Student: The target is Immunity protein 53, from Bacteroidota. Its sequence: MNQGTEERLKEYSWHDCPVYSFKFDDNFSLDIDYILEWKLEKGNSYKYLIAPASLEFIEVTALKINIETSFVNGFEIDRIEYSNGTWGIYLQEGKIEFKAKDFLQKIRKDPIWKTNQFLSEIERN
The starting binder is a nanobody, numbered straight along its chain: EVQLVESGGGLVQAGGSLRLSCAASGFTVSSYGMYWYRQAPGKEREWVAAIVNLDYTLYADSVKGRFTISRDNSKNTVYLQMNSLKPEDTAVYYCNVNVKLGRYSMTDYWGQGTQVTVSS

Predicted structure:
């Protein structure tokens, strides 16, 4: 078990972050719109500081993907859980479970303020 | 009982430097985005800098390259290092945070401000 992984995880909050693609090769990775900040505005509305991010999991085994969509919700992360080398990415319309050594997240572009919780394709690239 | 107390303001000549402090109590500065705003006489309050999740820092274009926001979690304090000051930087500087007080509510807190005056 990597003890530093659990401590580093506490720095992240993935709630409501859209997943717009994932890739499986030597590692398992997701491209997400990472929400760095929820700022309260007048009238109890929010603006969101969002950047495109690559979330990568290292040395993945035992990967199980169970996703079933009814077009009620998009593919947003509810939470990511880690226990003893086992990972769960929980989405409103499914889950992804696997074993992995560690994770790494990279912000690909400077974050921008939005009034919604997602980026356009131009803003991502 | 969230409180924000700014200090470090004063009179400084153009080109000089000041460091503002925002001492926080009632919450942990590392758990929330922390903001500096300023308000010059006759103008609307404007955002200056922020430090947010993963210690990512943001700056208004007018101060980028001259101001640096940081925080010291052991002292529960946020700083604004202001270099190459200009008369245009003259304003009352405010520290700001949104703190979660309930399951679905956040409350906006402001300090009383500290005056920065930059003479030419």
């Amino acid at each position: 078990m990597n003890q530093g992984t659990e401590e580093r995880l506490k720095e992240y909050s993935w709630h409501d972050c859209p997943v717009y693609s994932f890739k499986f090769d030597d590692n398992f990775s997701l491209d997400i719109d990472y929400i760095l900040e929820w700022k309260l505005e007048k009238g109890n509305s929010y603006k969101y500081l969002i950047a495109p991010a690559s979330l990568e999991f290292i040395e993945v085994t035992a990967l199980k993907i169970n996703i079933e969509t009814s077009f009620v919700n998009g593919f947003e992360i509810d939470r990511i859980e880690y226990s003893n080398g086992t990972w769960g990415i929980y989405l409103q319309e499914g889950k992804i479970e696997f074993k992995a050594k560690d994770f790494l997240q990279k912000i690909r572009k400077d974050p921008i303020w939005k009034t919604n919780q997602f980026l356009s394709e131009i803003e991502r690239n | 009982e969230v409180q924000l107390v700014e200090s470090g303001g004063g009179l400084v000549q153009a080109g000089g430097s000041l460091r503002l402090s925002c001492a926080a109590s009632g919450f942990t500065v590392s758990s929330y985005g922390m903001y500096w705003y300023r308000q010059a006489p006759g103008k609307e309050r404007e955002w200056v800098a922020a430090i947010v999740n993963l210690d990512y820092t943001l700056y208004a274009d007018s101060v980028k390259g001259r101001f640096t926001i940081s925080r010291d979690n052991s002292k529960n304090t946020v700083y604004l290092q202001m270099n190459s000051l200009k008369p245009e930087d003259t304003a009352v500087y405010y520290c700001n945070v949104n703190v979660k007080l309930g399951r679905y509510s956040m409350t906006d807190y402001w300090g009383q401000g500290t005056q920065v005056t930059v003479s030419s």

Tutor: Every effect on binding discussed here, like every structure, is computed; none has been measured.

Student: The first variant carries two mutations in CDR2, the binder's second binding loop: Leu54 to Asn and Leu58 to Tyr. Leu54 packs against the target's Glu11, Tyr12 and Tyr34, and Leu58 against its Leu49 and Trp113. Do these mutations damage binding?

Tutor: They do, by a wide margin in the prediction, so the starting design remains the best design so far. The model no longer settles on a way for the two proteins to fit, so there are no new contacts to read. Asn54 puts a polar group where a greasy one met two tyrosines, which may contribute, but the pair can't be separated here.

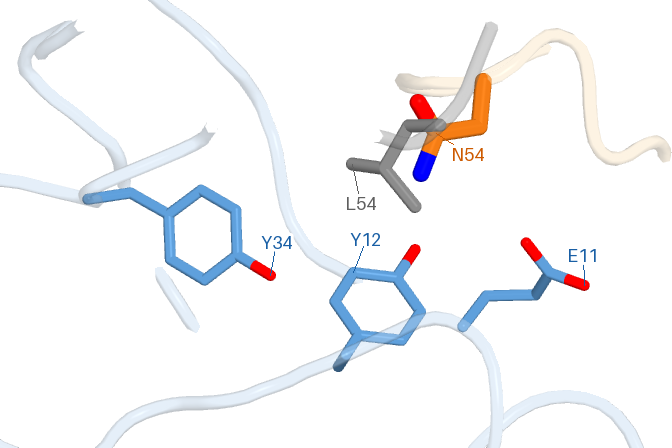
Leu54 to Asn, with the old side chain in gray, the new one in orange and the target's Glu11, Tyr12 and Tyr34 in blue. Only one of the repeated predictions is pictured each time, with dashes for its possible hydrogen bonds; the description keeps to bonds found in a majority of the models.

Student: Next is Tyr35 to Pro, in CDR1. Tyr35 hydrogen-bonds to the target's Glu37 and packs on Glu37 and Lys39. What does the mutation do to binding?

Tutor: It is predicted to impair it severely, and the mutation is dropped. The variant has no reliable placement on the target. Proline has neither the hydroxyl nor the aromatic ring of tyrosine, so it probably can't replace either kind of contact.

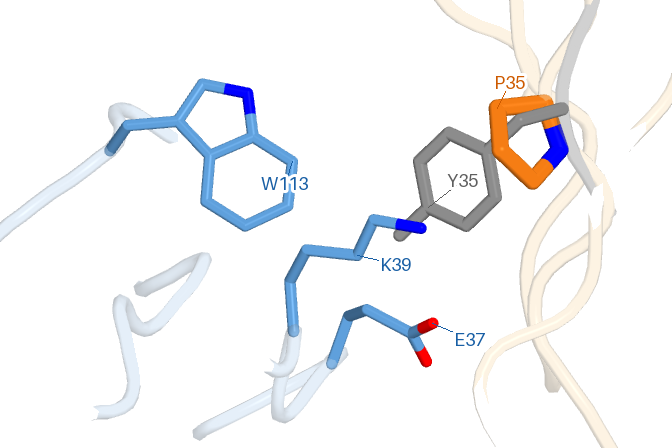
Tyr35 to Pro, laid onto the earlier design's pose, near the target's Glu37, Lys39 and Trp113.

Student: How is binding affected by Asn96 to Trp? That residue is in CDR3, where Asn96 hydrogen-bonds to the target's Lys39.

Tutor: Negatively, and strongly so, according to the model. The best design so far keeps Asn96. With Trp96, no trustworthy arrangement of the complex emerges. A likely reason is size: a large aromatic side chain replaces a small polar one and may not fit in the same space.

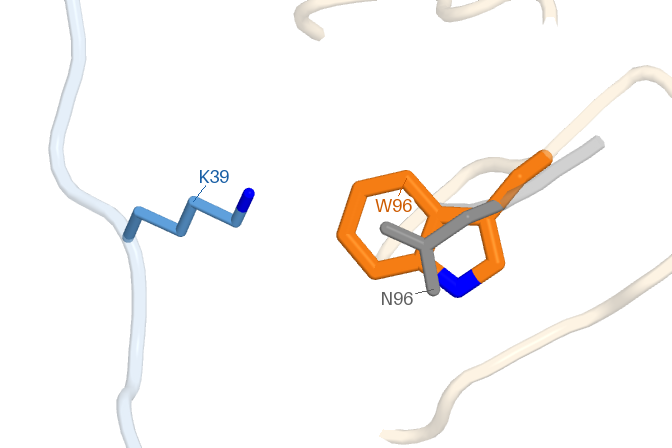
Asn96 to Trp, beside the target's Lys39.

Student: Now a CDR2 pair, Tyr56 to His with Leu58 to Ile. Tyr56 packs on the target's Leu36 and Pro111 and hydrogen-bonds to Asp110; Leu58 packs on Leu49 and Trp113. A help, a hindrance, or neither?

Tutor: A hindrance, and a large one as predicted. Neither mutation is kept, and the modelled complex loses its defined fit. Histidine has a smaller ring than tyrosine and no hydroxyl, which may matter. Isoleucine is as greasy as leucine, so its share is harder to guess, and the result doesn't divide the blame.

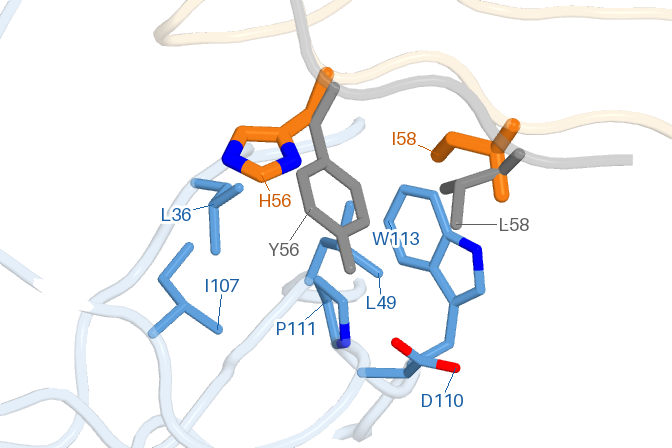
Tyr56 to His and Leu58 to Ile, with the target's Leu36, Leu49, Ile107, Asp110, Pro111 and Trp113.

Student: Another pair: Tyr35 to Gly in CDR1 and Tyr56 to Pro in CDR2. The old tyrosines are the ones we've met, Tyr35 on Glu37 and Lys39, Tyr56 on Leu36, Asp110 and Pro111. Is binding damaged?

Tutor: Yes, badly, on the computed evidence, and both tyrosines stay. The model can't place this variant with any confidence. Two aromatic side chains with hydroxyls disappear at once, which probably strips away much of the contact surface, though the loss can't be pinned on either position alone.

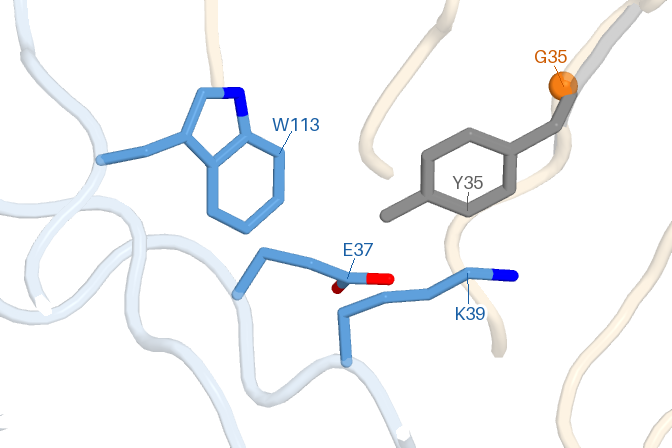
Tyr35 to Gly, laid onto the earlier design's pose, near the target's Glu37, Lys39 and Trp113.

Student: Then Leu54 to Asn by itself, with Leu58 left alone. Leu54 still packs on the target's Glu11, Tyr12 and Tyr34. What does this do to binding?

Tutor: It is expected to impair it greatly, so Leu54 is retained. Again no dependable fit is found. This variant isolates the mutation: losing the greasy side chain at 54 is enough to spoil the prediction, plausibly because polar asparagine packs less well against the tyrosines. Leu58 to Tyr remains unjudged on its own.

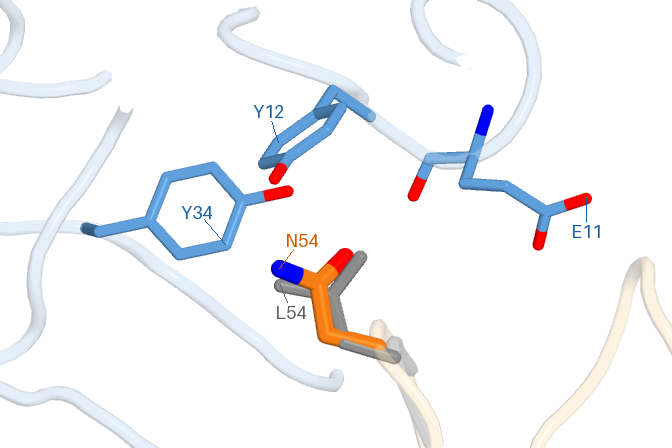
Leu54 to Asn as a single mutation, with the target's Glu11, Tyr12 and Tyr34.

Student: How is binding affected by Thr107 to Asp, in CDR3? The binder's Thr107 has no steady contact with the target.

Tutor: Positively: the predicted binding is better, and Asp107 is carried forward in the new best design so far. Asp107 doesn't make a steady contact either. The recorded gain is elsewhere, with the binder's Tyr56 now packing on the target's Ile107. How a mutation at a non-contact position brings that about, the contacts don't say.

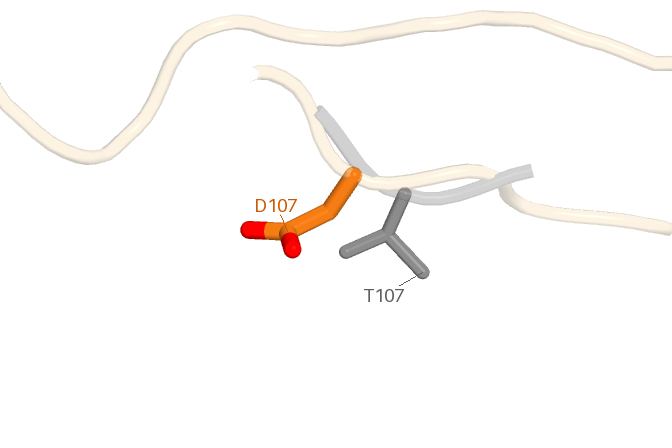
Thr107 to Asp, with no target residue close enough to be drawn.

Student: Next, Val52 to Leu and Leu58 to Asn, both in CDR2. Val52 packs on the target's Glu37, and Leu58 on Leu49 and Trp113. What's your verdict: help, hindrance, or neither?

Tutor: A hindrance, with a steep predicted drop, so both original residues stay. The model offers no convincing pose. Asn58 is polar where leucine met a leucine and a tryptophan, a plausible weakness, but Leu52 changed too and may share the responsibility.

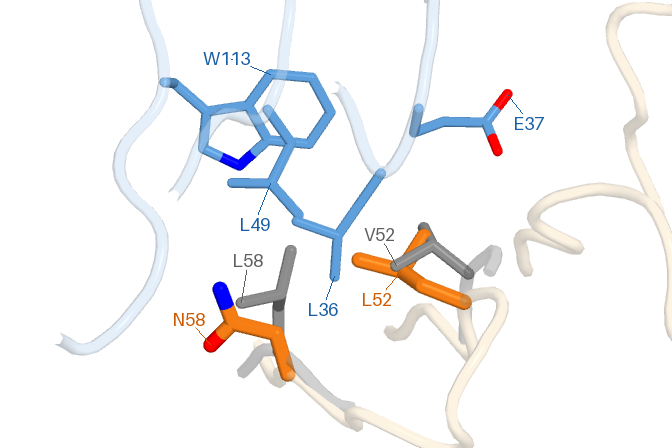
Val52 to Leu and Leu58 to Asn, with the target's Leu36, Glu37, Leu49 and Trp113.

Student: Does Asn53 to Asp, in CDR2, damage binding? Asn53 hydrogen-bonds to the backbone of the target's Glu11 and to Tyr34, and packs on Tyr34 and Leu36.

Tutor: It does, and heavily, if the prediction holds; Asn53 is kept. The two side chains are almost the same size, yet the complex no longer has a clear modelled fit. The obvious difference is charge: aspartate is negative, and it would sit near the target's negative Glu11, which probably disfavors it.

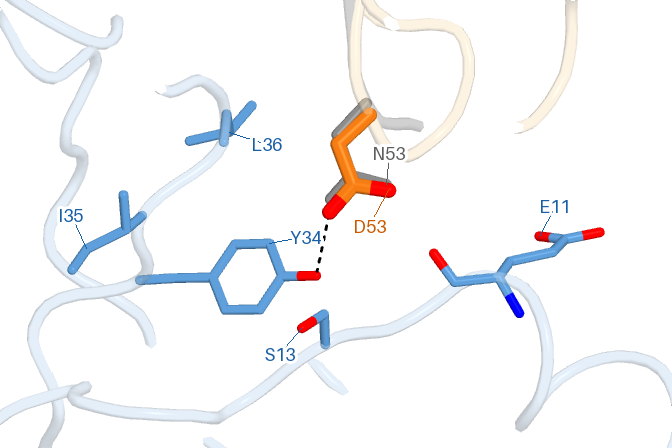
Asn53 to Asp, with the target's Glu11, Ser13, Tyr34, Ile35 and Leu36.

Student: Asn98 to Gln is in CDR3. Asn98 hydrogen-bonds to the target's Lys39 and to the backbone of Leu40, and packs on both residues. What does the mutation do?

Tutor: It enhances binding, the model predicts, by a plain step, and Gln98 joins Asp107 in the best design so far. Gln98 keeps the hydrogen bond to Leu40's backbone and the packing on Leu40, but lets go of Lys39. Asn96 loses its hydrogen bond to Lys39 as well, while Tyr56 gains one to Asp110. Glutamine carries the same amide group on a longer arm, which may be why the backbone bond survives.

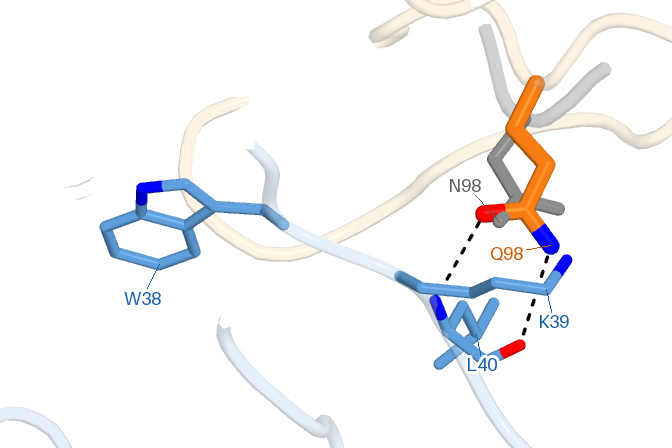
Asn98 to Gln, with the target's Trp38, Lys39 and Leu40.

Student: How does binding respond to Leu54 to Glu? Leu54 is still packed on the target's Glu11, Tyr12 and Tyr34.

Tutor: Negatively, with a large loss predicted, and leucine stays at 54. The model finds no stable answer for how the partners meet. Glutamate is polar and negative, so it probably gives up the greasy packing and also sets a like charge near Glu11.

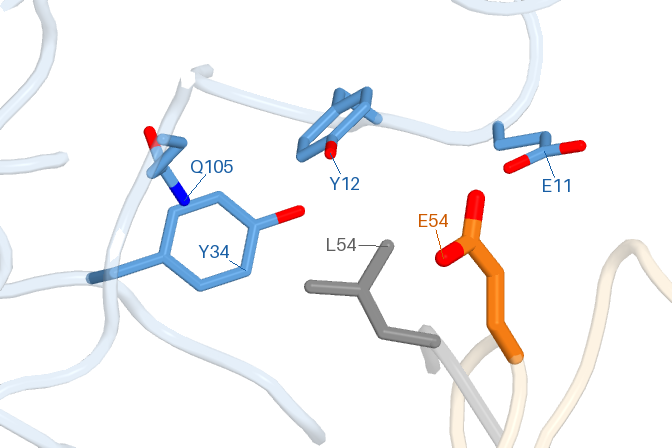
Leu54 to Glu, laid onto the earlier design's pose, near the target's Glu11, Tyr12, Tyr34 and Gln105.

Student: Back to position 53, with Asn53 to His. Asn53 has its hydrogen bonds to Glu11's backbone and Tyr34, and its packing on Tyr34 and Leu36. Help, hindrance, or neither?

Tutor: A hindrance, again a large one by computation, so Asn53 remains. This time the pose is clear. His53 keeps both hydrogen bonds and packs on Glu11, Tyr12, Tyr34 and Leu36. Meanwhile Leu54 loses its packing on Tyr34, and Tyr56 its hydrogen bond to Asp110. The bulkier ring may disturb its neighbors, but these contacts don't fully explain so large a drop.

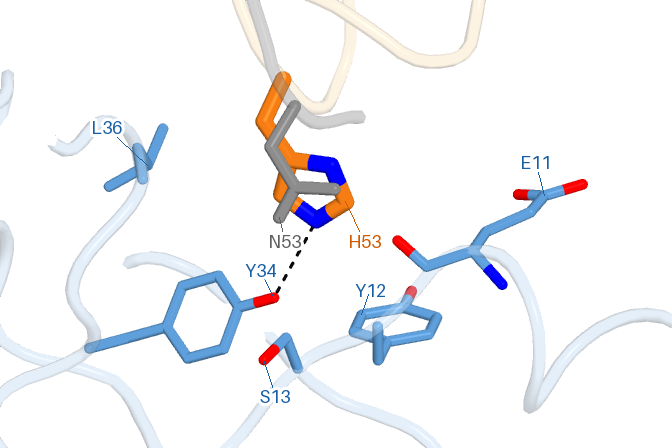
Asn53 to His, with the target's Glu11, Tyr12, Ser13, Tyr34 and Leu36.

Student: Two neighbors in CDR3 change together: Ser105 to Asp and Met106 to Leu. Ser105 only grazes the target's Tyr46, while Met106 packs on Trp38 and Tyr46. Is binding damaged?

Tutor: No, the prediction is that it improves, and both mutations enter the best design so far, alongside Asp107 and Gln98. Asp105 still only skims Tyr46. Leu106 keeps its packing on Tyr46 and swaps Trp38 for Leu40, a greasy partner that may suit it. Tyr56 loses its hydrogen bond to Asp110, so that bond doesn't seem essential. The two mutations can't be credited separately.

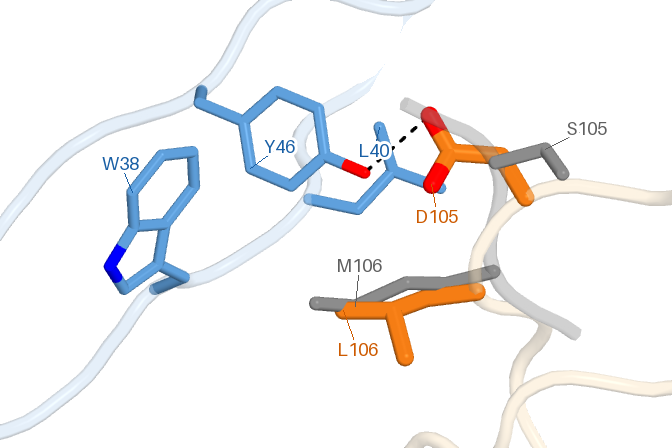
Ser105 to Asp and Met106 to Leu, with the target's Trp38, Leu40 and Tyr46.

Student: What does Gln98 to Arg do to binding? Gln98 hydrogen-bonds to Leu40's backbone and packs on Leu40.

Tutor: It impairs it markedly in the model's estimate, and Gln98 is kept. No well-defined complex comes out. Arginine is positive, and the target's Lys39 is right beside Leu40, so repulsion between like charges is a reasonable suspicion.

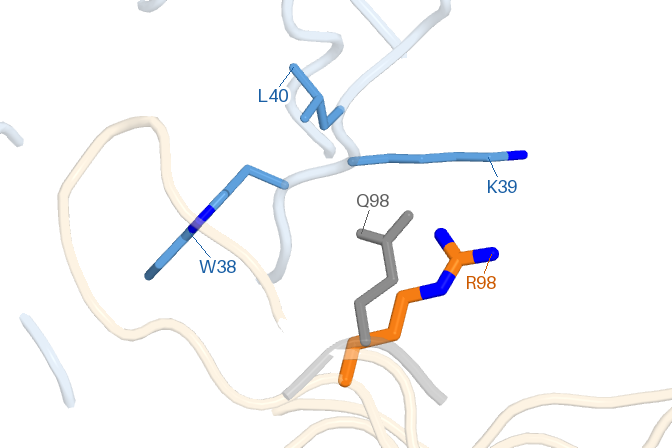
Gln98 to Arg, with the target's Trp38, Lys39 and Leu40.

Student: How is binding affected by Asn53 to Met together with Gln98 to Tyr? Asn53 bonds to Glu11's backbone and Tyr34 and packs on Tyr34 and Leu36; Gln98 holds Leu40 as before.

Tutor: Negatively, and by a lot, as far as the prediction goes. Neither mutation is adopted, and the modelled partners have no settled arrangement. Methionine's side chain can't be expected to replace asparagine's hydrogen bonds, which may be part of it, but Tyr98 arrived at the same time.

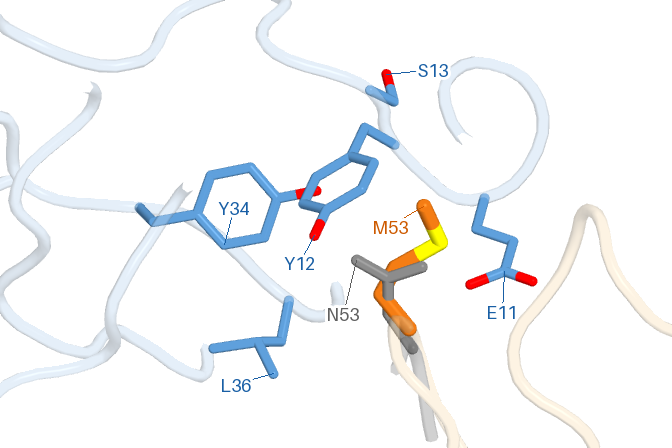
Asn53 to Met, with the target's Glu11, Tyr12, Ser13, Tyr34 and Leu36.

Student: And Tyr35 to Phe with Leu106 to Lys? Tyr35 hydrogen-bonds to Glu37 and packs on Lys39, and Leu106 packs on Leu40 and Tyr46. Your verdict?

Tutor: A hindrance, and a big one by prediction, so Tyr35 and Leu106 stay. The pose is clear, and the new contacts look attractive: Lys106 forms a salt bridge with Glu37, hydrogen-bonds to Trp38's backbone and packs on Trp38, while Phe35 packs on Glu37, Lys39 and Trp113. But Tyr35's hydrogen bond is gone, as are Leu106's greasy contacts, and Leu58 comes off Trp113. Those losses may outweigh the gains; which mutation matters more is unknown.

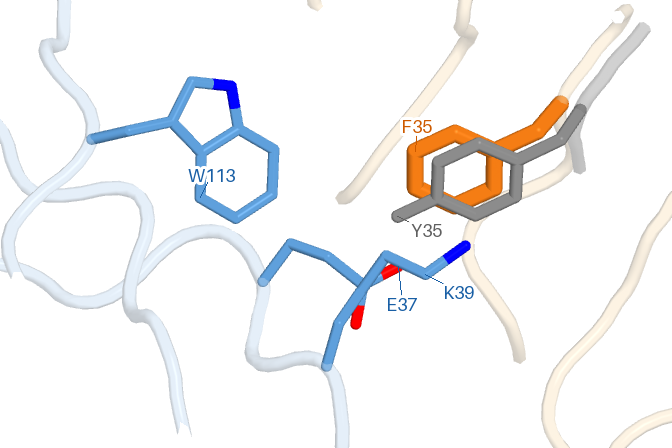
Tyr35 to Phe, with the target's Glu37, Lys39 and Trp113.

Student: So which design comes out on top?

Tutor: The one with Gln98, Asp105, Leu106 and Asp107, predicted to bind far better than the start. Its sequence: EVQLVESGGGLVQAGGSLRLSCAASGFTVSSYGMYWYRQAPGKEREWVAAIVNLDYTLYADSVKGRFTISRDNSKNTVYLQMNSLKPEDTAVYYCNVQVKLGRYDLDDYWGQGTQVTVSS

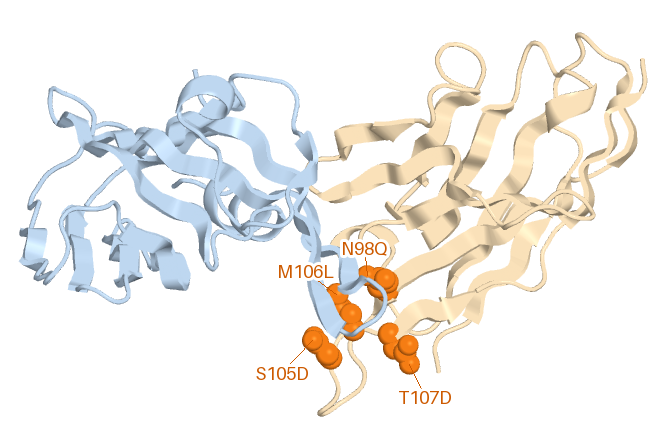
The whole final complex, with the target in pale blue, the binder in pale orange and the side chains that differ from the start as orange spheres.

Student: What does this target want from a binder?

Tutor: The predictions favor a mostly greasy surface with a few well-placed polar groups. At 54, they favor leucine against Tyr12 and Tyr34; Asn and Glu each fail there alone. At 53, they favor a small, neutral side chain that hydrogen-bonds to Glu11's backbone and Tyr34: Asp and His each fail alone, and Met fails in company.

Tyrosine is favored at 35, facing Glu37 and Lys39. Proline fails there alone, while Gly and Phe were tried only beside other mutations. Tyr56, Leu58 and Val52 look worth keeping for their contacts, but no variant tests any of them singly.

In CDR3, Gln98 is favored for holding Leu40's backbone, and arginine is disfavored. Tryptophan is a poor choice at 96. Leucine at 106 suits Leu40 and Tyr46, though its benefit came jointly with Asp105.

Negative charge depends on place. It is disfavored at 53 and 54, near Glu11, yet Asp107 helps without touching the target. And a new salt bridge or a fuller set of contacts, as with Lys106 or His53, is no guarantee of better predicted binding.